We start with a nanobody and its target, a DUF1878 family protein from Halobacillus.

The target: MEREDSYKDLHFQVHLLLNVKEMKHYPFTQMVIKHGLTEAEYLETIRLFEELEHTYEQDQEDGLIDHSPLLIHFAGMLCYKMPVEATIMAMYEENIHPSLTDRLLKLIRI

The starting design: QVQLQESGGGLVQAGGSLRLSCVASGRIYPPFVMVWFRQAPGKERKFVAAILDGKTSFAESVKGRFTISRDNAKNTVHLQMNSLKPEDTAVYYCHSRHLVPGLAYWGKGTQVTVSS

A model of the two together, with the target as the first chain:
Amino acid sequence: MEREDSYKDLHFQVHLLLNVKEMKHYPFTQMVIKHGLTEAEYLETIRLFEELEHTYEQDQEDGLIDHSPLLIHFAGMLCYKMPVEATIMAMYEENIHPSLTDRLLKLIRI
Amino acid sequence: QVQLQESGGGLVQAGGSLRLSCVASGRIYPPFVMVWFRQAPGKERKFVAAILDGKTSFAESVKGRFTISRDNAKNTVHLQMNSLKPEDTAVYYCHSRHLVPGLAYWGKGTQVTVSS
Repeated sequence: MEREDSYKDLHFQVHLLLNVKEMKHYPFTQMVIKHGLTEAEYLETIRLFEELEHTYEQDQEDGLIDHSPLLIHFAGMLCYKMPVEATIMAMYEENIHPSLTDRLLKLIRI
Repeated sequence: QVQLQESGGGLVQAGGSLRLSCVASGRIYPPFVMVWFRQAPGKERKFVAAILDGKTSFAESVKGRFTISRDNAKNTVHLQMNSLKPEDTAVYYCHSRHLVPGLAYWGKGTQVTVSS
């Protein structure tokens, strides 16, 4: 009753915030909200990118030129609620791990 | 519409091997990733392995013990599991993801139980 009404009000208030023009600079954050990721799903997504960035940096130091395993790992691990290419693009546009996300975008286009 | 069906699960002693299969029915257009996940009782679903166009990726816990292959003629993906450990006990799920359209499909799972 009151708890249900509180959730409806919160949902409305969140959607008002998503429509503020400043949110256009945060496309990944908008995707997390719009796709309804839980905190655990969000943290797992952040951890995934951190792990892949570390792997990417190590691969580059080792002189590896084939980075397709990074895309395969990302696509396999990404929360099922999030579309693969749109998520990478959104993270790139929000400047989250930009070197890694740029590499992943180029791999998708092949 | 795509449907995924896993098979090959069962009970095996530690150190043994199993080969899981996932057959896709329906029309699947590349490029798509075929993925194996597993879920132990009371735990979250976890990545095991993935394959796209012959390229593969593995969770660290299974590298060197598991391999993944794909038979495009039969729309089948195989997970060869060697040197099995009790911690590999889980329901194994086949998952398909299309990169461009973002479509995703899940199988119903197959139980793998590794006894000590």

Every structure and binding outcome here is predicted, not measured. Residues are numbered sequentially along each chain, not by an antibody scheme.

In the nanobody's CDR2, Leu52 and Lys55 rest on target Ile72, and Lys55 forms a salt bridge with target Asp66. From CDR3, Arg97 hydrogen-bonds to the target backbone at Leu78 and Met82 and leans on Val84. In the framework, Phe47 covers target Gly76 and Met77, and Trp106 meets target Tyr80. Each candidate changes the best nanobody so far, our working design, and is compared with it.

## Candidate 1

We try asparagine in place of Leu52, which rests on target Ile72, and histidine in place of Arg97, which bonds to the target backbone. The prediction flags a possible loss of affinity. No reliable pose emerges, but histidine may be too short to make arginine's bonds, and asparagine gives up a hydrophobic surface.

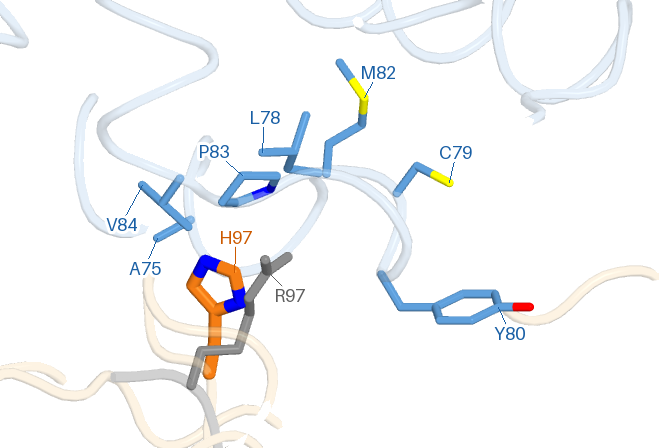
Histidine (orange) in place of Arg97 (gray), overlaid on the earlier pose, near target Leu78, Met82 and Val84 (blue). These views use one predicted model apiece and draw its polar contacts as dashes; the description keeps to bonds found in a majority of the models.

## Candidate 2

Next comes tryptophan in place of Phe32, a CDR1 residue with no stable contact, and aspartate in place of Ser57, which grazes target His73 from CDR2. This leaves the predicted hold looser. The pose is uncertain, though a charge may be unwelcome near target Ile72.

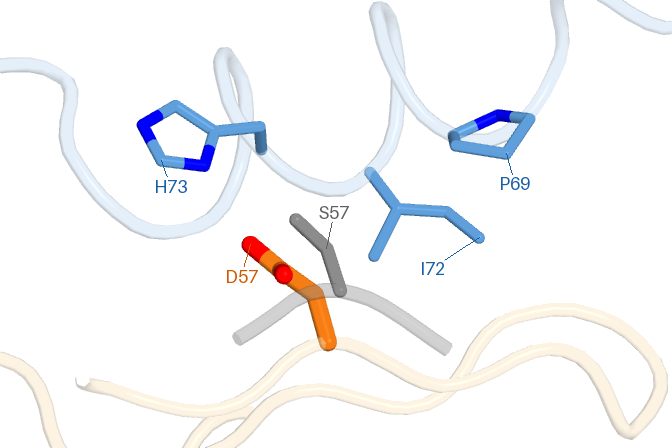
Aspartate in place of Ser57, with target Pro69, Ile72 and His73.

## Candidate 3

Consider isoleucine in place of Leu52 and glycine in place of Ser57, facing target Ile72 and His73 respectively. This sequence is predicted to bind more loosely. We get no dependable contacts; altered branching or a more flexible backbone could be responsible.

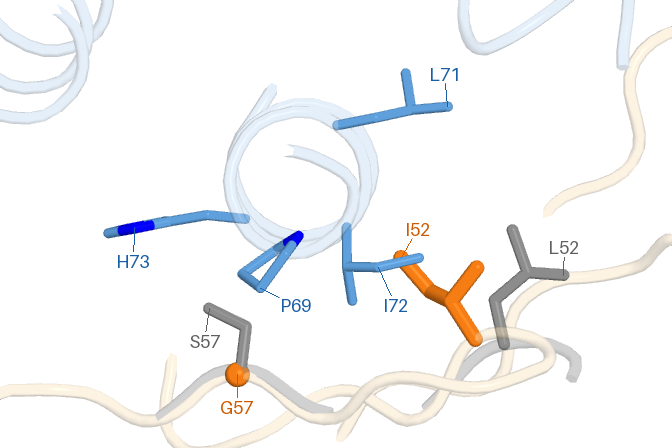
Isoleucine in place of Leu52 and glycine in place of Ser57, overlaid on the earlier pose by target Ile72 and His73.

## Candidate 4

Now we put leucine in place of CDR2's Ala50, which has no regular partner, and phenylalanine in place of Ser57, beside target His73. Once both changes are made, the modelled interaction is undermined. The binder cannot be placed reliably, and crowding by two larger side chains is one guess.

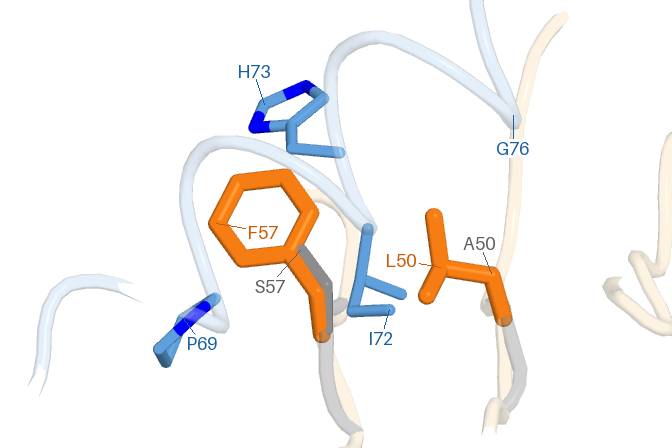
Leucine in place of Ala50 and phenylalanine in place of Ser57, on the earlier pose near target Ile72, His73 and Gly76.

## Candidate 5

The binder takes asparagine in place of Ser57, by target His73, and valine in place of CDR3's Leu99, which brushes target Leu71, Ala75, Val84 and Glu85. Its predicted grip loosens. Lacking a clear pose, we can only suspect that valine falls short of that patch.

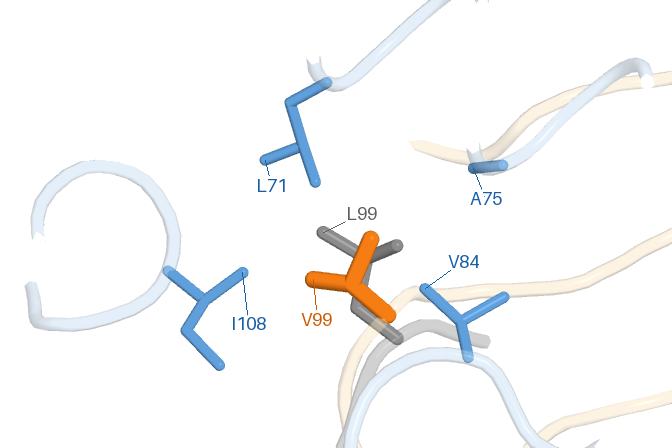
Valine in place of Leu99, with target Leu71, Ala75, Val84 and Ile108.

## Candidate 6

Here is tyrosine in place of CDR1's Val35, which just reaches target Gly76, and phenylalanine in place of Leu52, on target Ile72. The pair weakens predicted binding. No trustworthy arrangement appears; perhaps the rings lack room against the target helix.

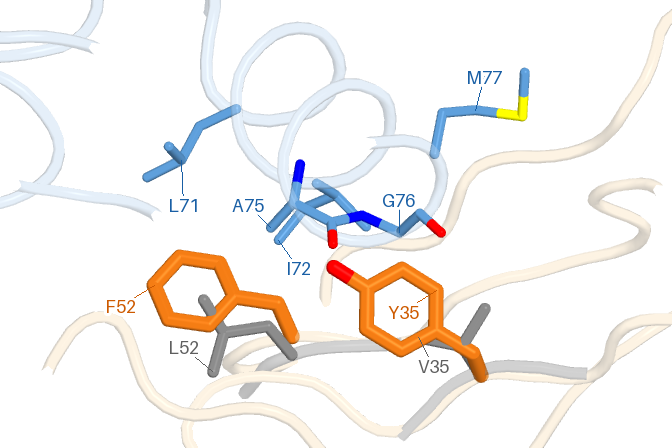
Tyrosine in place of Val35 and phenylalanine in place of Leu52, on the earlier pose near target Ile72 and Gly76.

## Candidate 7

We put arginine in place of Lys55, the partner of target Asp66; threonine in place of Ser57, near target His73; and leucine in place of Arg97, which holds the target backbone. The computed flag is a possible affinity loss. Contacts are unresolved, but leucine's side chain cannot donate hydrogen bonds, a plausible cost.

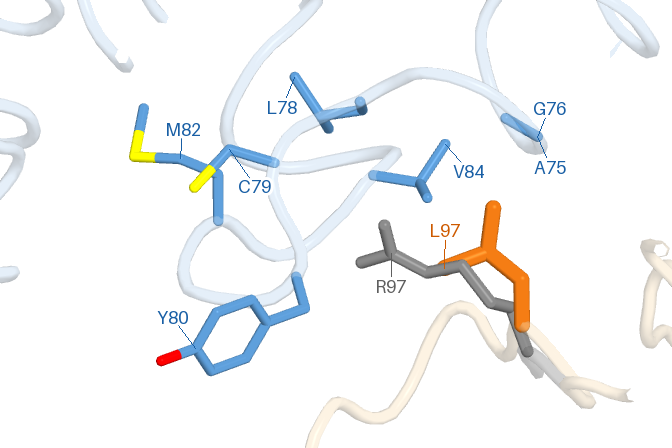
Leucine in place of Arg97, on the earlier pose beside target Leu78, Met82 and Val84.

## Candidate 8

Take aspartate in place of Pro30 in CDR1 and alanine in place of Thr56 in CDR2, where neither original residue keeps a target contact. This leaves the predicted hold about as it was. Neither new residue engages the target, which may explain the tie, although binder Leu99 gains a backbone hydrogen bond with target Glu85. The starting nanobody remains the working design.

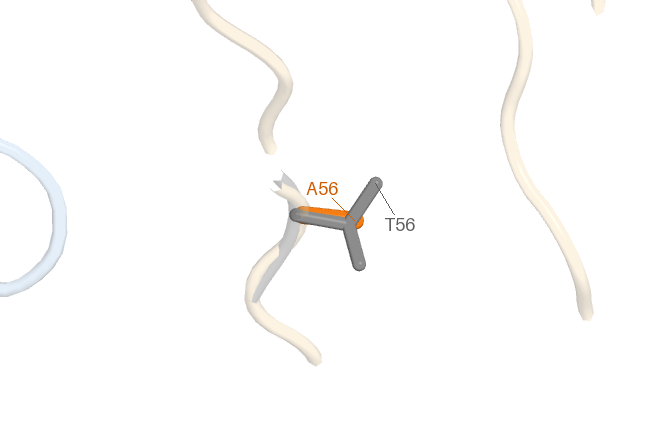
Alanine in place of Thr56, with the old binder laid onto the new pose and no target residue close enough to draw.

## Candidate 9

What about proline in place of Lys55, which pairs with target Asp66, and tyrosine in place of Arg97, which bonds to target Leu78 and Met82? This sequence is expected to bind more loosely. There is no firm pose, but removing both positive side chains probably sacrifices their polar contacts.

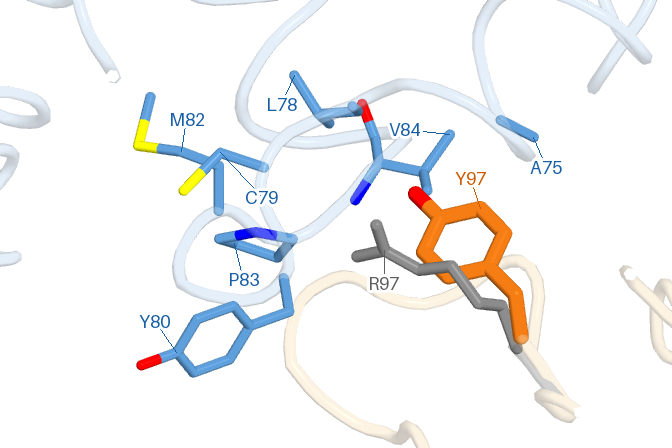
Tyrosine in place of Arg97, on the earlier pose near target Leu78, Tyr80 and Met82.

## Candidate 10

We put threonine in place of CDR1's Val33, which skims target Ala75, and asparagine in place of Ser57, by target His73. With these changes made, the computed interaction is weakened. The geometry is unsettled; polar groups may suit this largely hydrophobic helix face poorly.

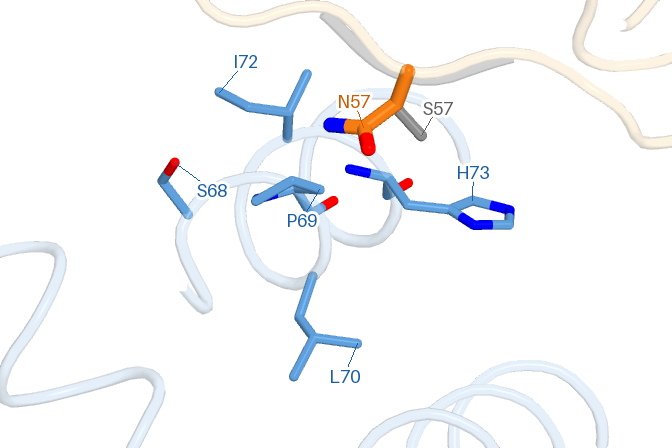
Asparagine in place of Ser57, on the earlier pose near target Pro69, Ile72 and His73.

## Candidate 11

The binder receives asparagine in place of both Ser57, near target His73, and Leu99, at the edge of the patch around target Val84. Its modelled grip slackens. No convincing pose results, and since every candidate with Asn57 has carried another change, we cannot assign the blame.

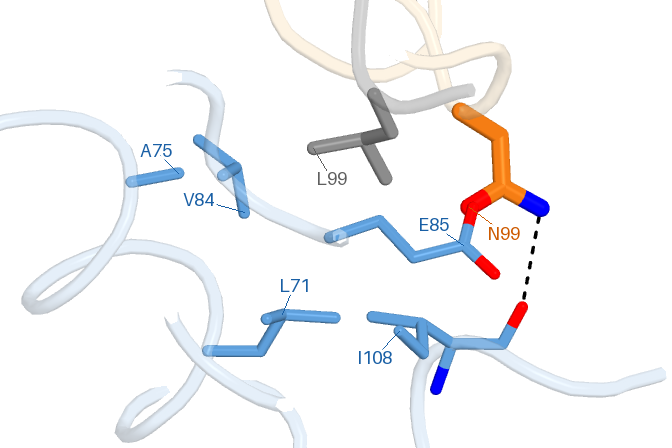
Asparagine in place of Leu99, with target Leu71, Val84 and Glu85.

## Candidate 12

Next are leucine in place of CDR2's Ile51, which has no lasting contact; glutamate in place of Ser57, by target His73; and asparagine in place of Arg97, on the target backbone. Together they weaken predicted binding. The placement is doubtful, but as with the other replacements for Arg97, losing its long, hydrogen-bonding side chain may matter.

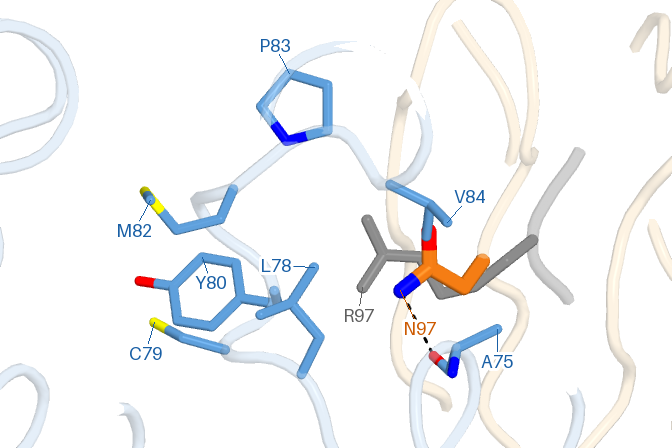
Asparagine in place of Arg97, with target Leu78, Met82 and Val84.

## Candidate 13

Now comes isoleucine in place of Val35 and tryptophan in place of Ser57, which lightly touch target Gly76 and His73 respectively. The prediction flags a possible drop in affinity. Excess bulk is conceivable, though we have no reliable structure to show it.

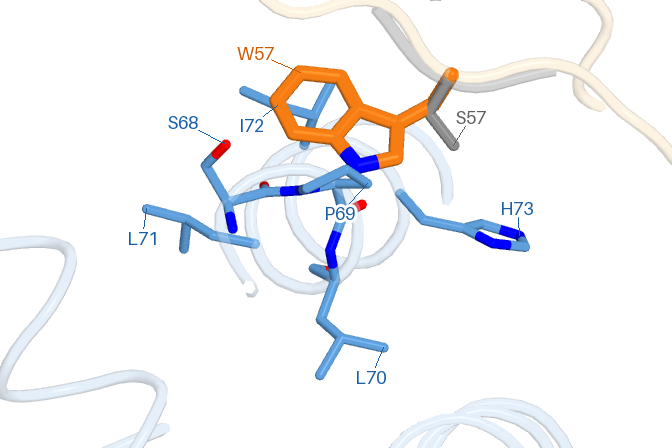
Tryptophan in place of Ser57, on the earlier pose near target Pro69, Ile72 and His73.

## Candidate 14

We try isoleucine in place of Val33, which skims target Ala75, and leucine in place of Ser57, which grazes target His73. This leaves the predicted hold tighter, and becomes the working design.

Ile33 now sits against target Ile72 and Ala75, and Leu57 against target Ile72 and His73. Binder Arg97 gains a hydrogen bond to the backbone of target Tyr80, and binder Leu99 a backbone-to-backbone bond with target Glu85. Medium-sized aliphatic side chains seem to fill the space around the helix, as polar or aromatic ones may not, but neither change is tested alone.

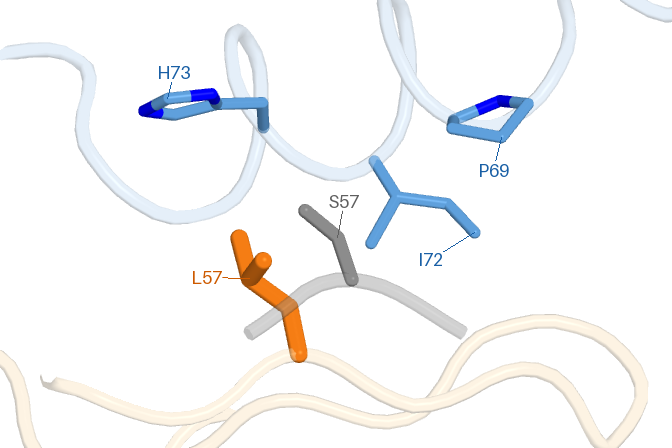
Leucine in place of Ser57, with target Pro69, Ile72 and His73.

## Candidate 15

Consider asparagine in place of Lys55, which now contacts target Asp66, Ser68 and Ile72, and aspartate in place of Leu99, which lies on target Val84 and bonds to Glu85. This sequence is predicted to bind far more loosely, so the working design stands. Without a credible pose, the likely costs are a lost salt bridge and a negative charge near target Glu85.

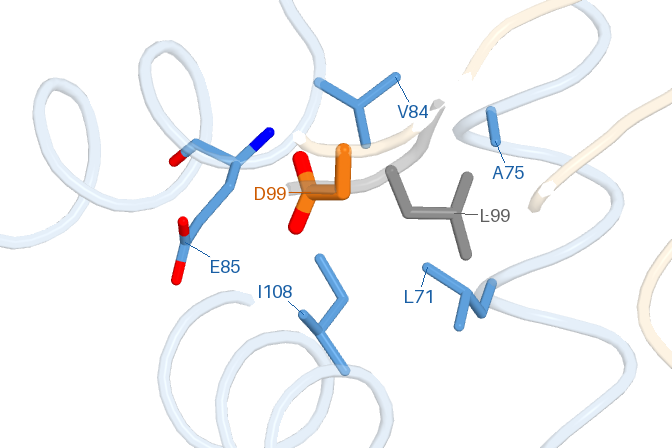
Aspartate in place of Leu99, on the earlier pose beside target Val84 and Glu85.

## Candidate 16

We put arginine in place of CDR2's Asp53, which has no consistent contact, and leucine in place of CDR3's Gly102, which just reaches target Pro83. Once they are in, the modelled interaction is strengthened, and both carry forward.

Arg53 hydrogen-bonds to the target backbone at Leu107 and Ile108, while Leu102 covers target Lys81, Met82 and Pro83. Binder Phe37 now meets target Met77. Binder Lys55 trades its hydrogen bond with target Ser68 for simple contact, and binder Arg97 loses bonds to target Ala75 and Tyr80. The new footholds apparently outweigh those losses.

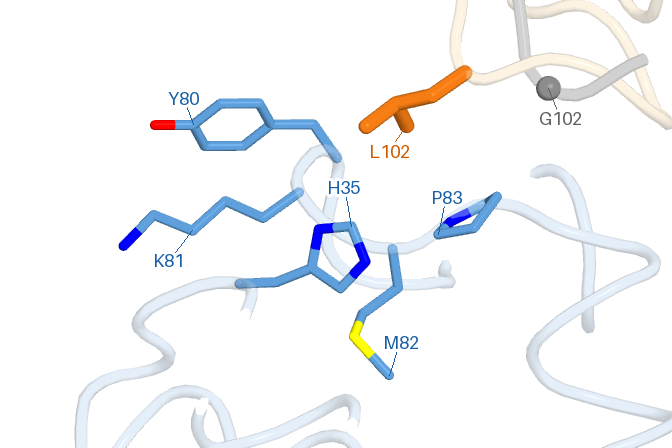
Leucine in place of Gly102, with target Lys81, Met82 and Pro83.

## Candidate 17

In CDR3, the binder takes tyrosine in place of Val100, which brushes target Pro83 and Glu85, and histidine in place of Ala104, which grazes target Tyr80. Its predicted grip tightens, and we keep both.

Tyr100 lies along target Glu85 and hydrogen-bonds to the backbone of target Ile108, a residue that binder Leu99 now also touches. His104 rests on target Tyr80. The larger rings probably close gaps that the small side chains left open.

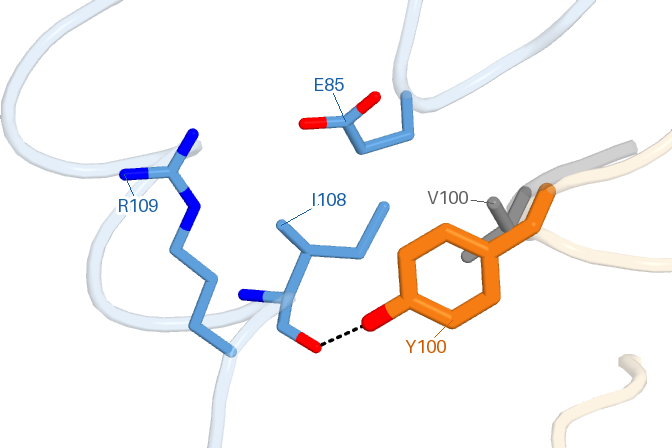
Tyrosine in place of Val100, with target Glu85, Ile108 and Arg109.

## Candidate 18

We revisit aspartate in place of Pro30, tryptophan in place of Phe32 and alanine in place of Thr56. Of the old residues, only Thr56 reaches the target, faintly, at Ile72. The trio improves predicted binding and is kept.

Asp30 and Trp32 make no stable contact, and Ala56 stays marginal. Elsewhere, binder Arg53 meets target Ile110, Arg97 regains its bond to target Ala75, and Lys55 leaves target Ser68. The changed residues' own contacts do not explain the gain. These changes appeared earlier in a tie and a loss, so their effect may be indirect and depend on context.

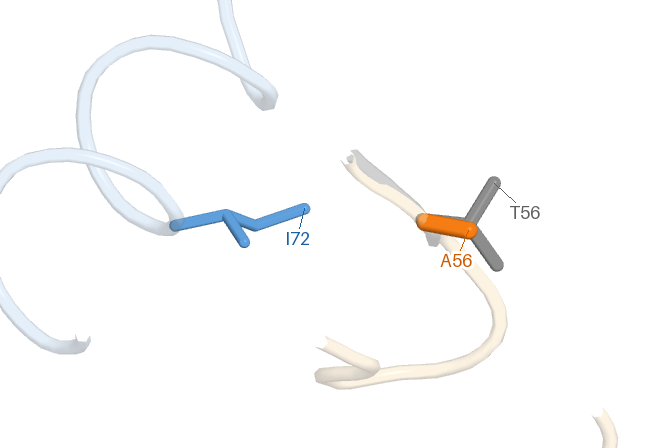
Alanine in place of Thr56, with target Ile72.

## What the predictions favor

Candidate 18 is the overall best, predicted to bind far better than the start, with a confidently modelled interface.

Its sequence: QVQLQESGGGLVQAGGSLRLSCVASGRIYDPWIMVWFRQAPGKERKFVAAILRGKALFAESVKGRFTISRDNAKNTVHLQMNSLKPEDTAVYYCHSRHLYPLLHYWGKGTQVTVSS

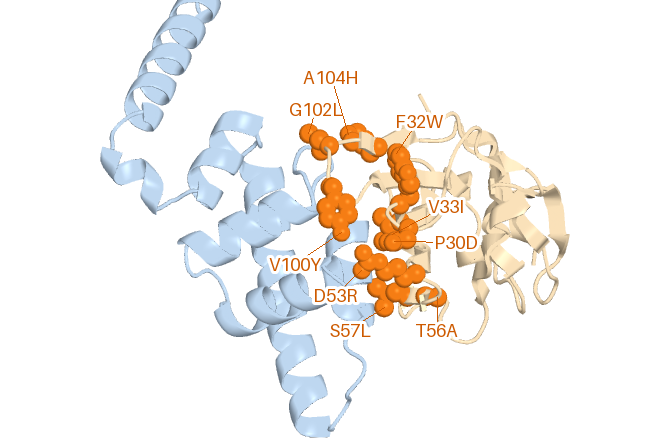
The whole final complex, with the target pale blue, the binder pale orange and side chains that differ from the start as orange spheres.

So what does this target want? Along its helix at Ile72, His73 and Ala75, the predictions favor medium-sized aliphatic side chains: binder Ile33, Leu52 and Leu57. Beside them, a positive charge at binder position 55 pairs with target Asp66, while framework Phe47 covers target Met77.

The target's exposed backbone calls for long hydrogen-bond donors. Binder Arg97 reaches target Ala75, Leu78, Cys79 and Met82, and binder Arg53 reaches target Leu107 and Ile108. Elsewhere in CDR3, the predictions favor substantial side chains: Leu99 and Tyr100 at target Glu85 and Ile108, Leu102 over target Lys81 to Pro83, and His104 on target Tyr80.

The cautions are tentative, because changes always came in groups. The predictions disfavor replacing binder Leu52, Lys55, Arg97 or Leu99, enlarging Val35 or Ala50, and putting glycine or a polar, acidic or aromatic residue at position 57. Binder Glu44 also lies near the target's own Glu44, a possible repulsion that remains untested. Above all, they favor snug hydrophobic packing on the helix, with long donors reaching the backbone around it.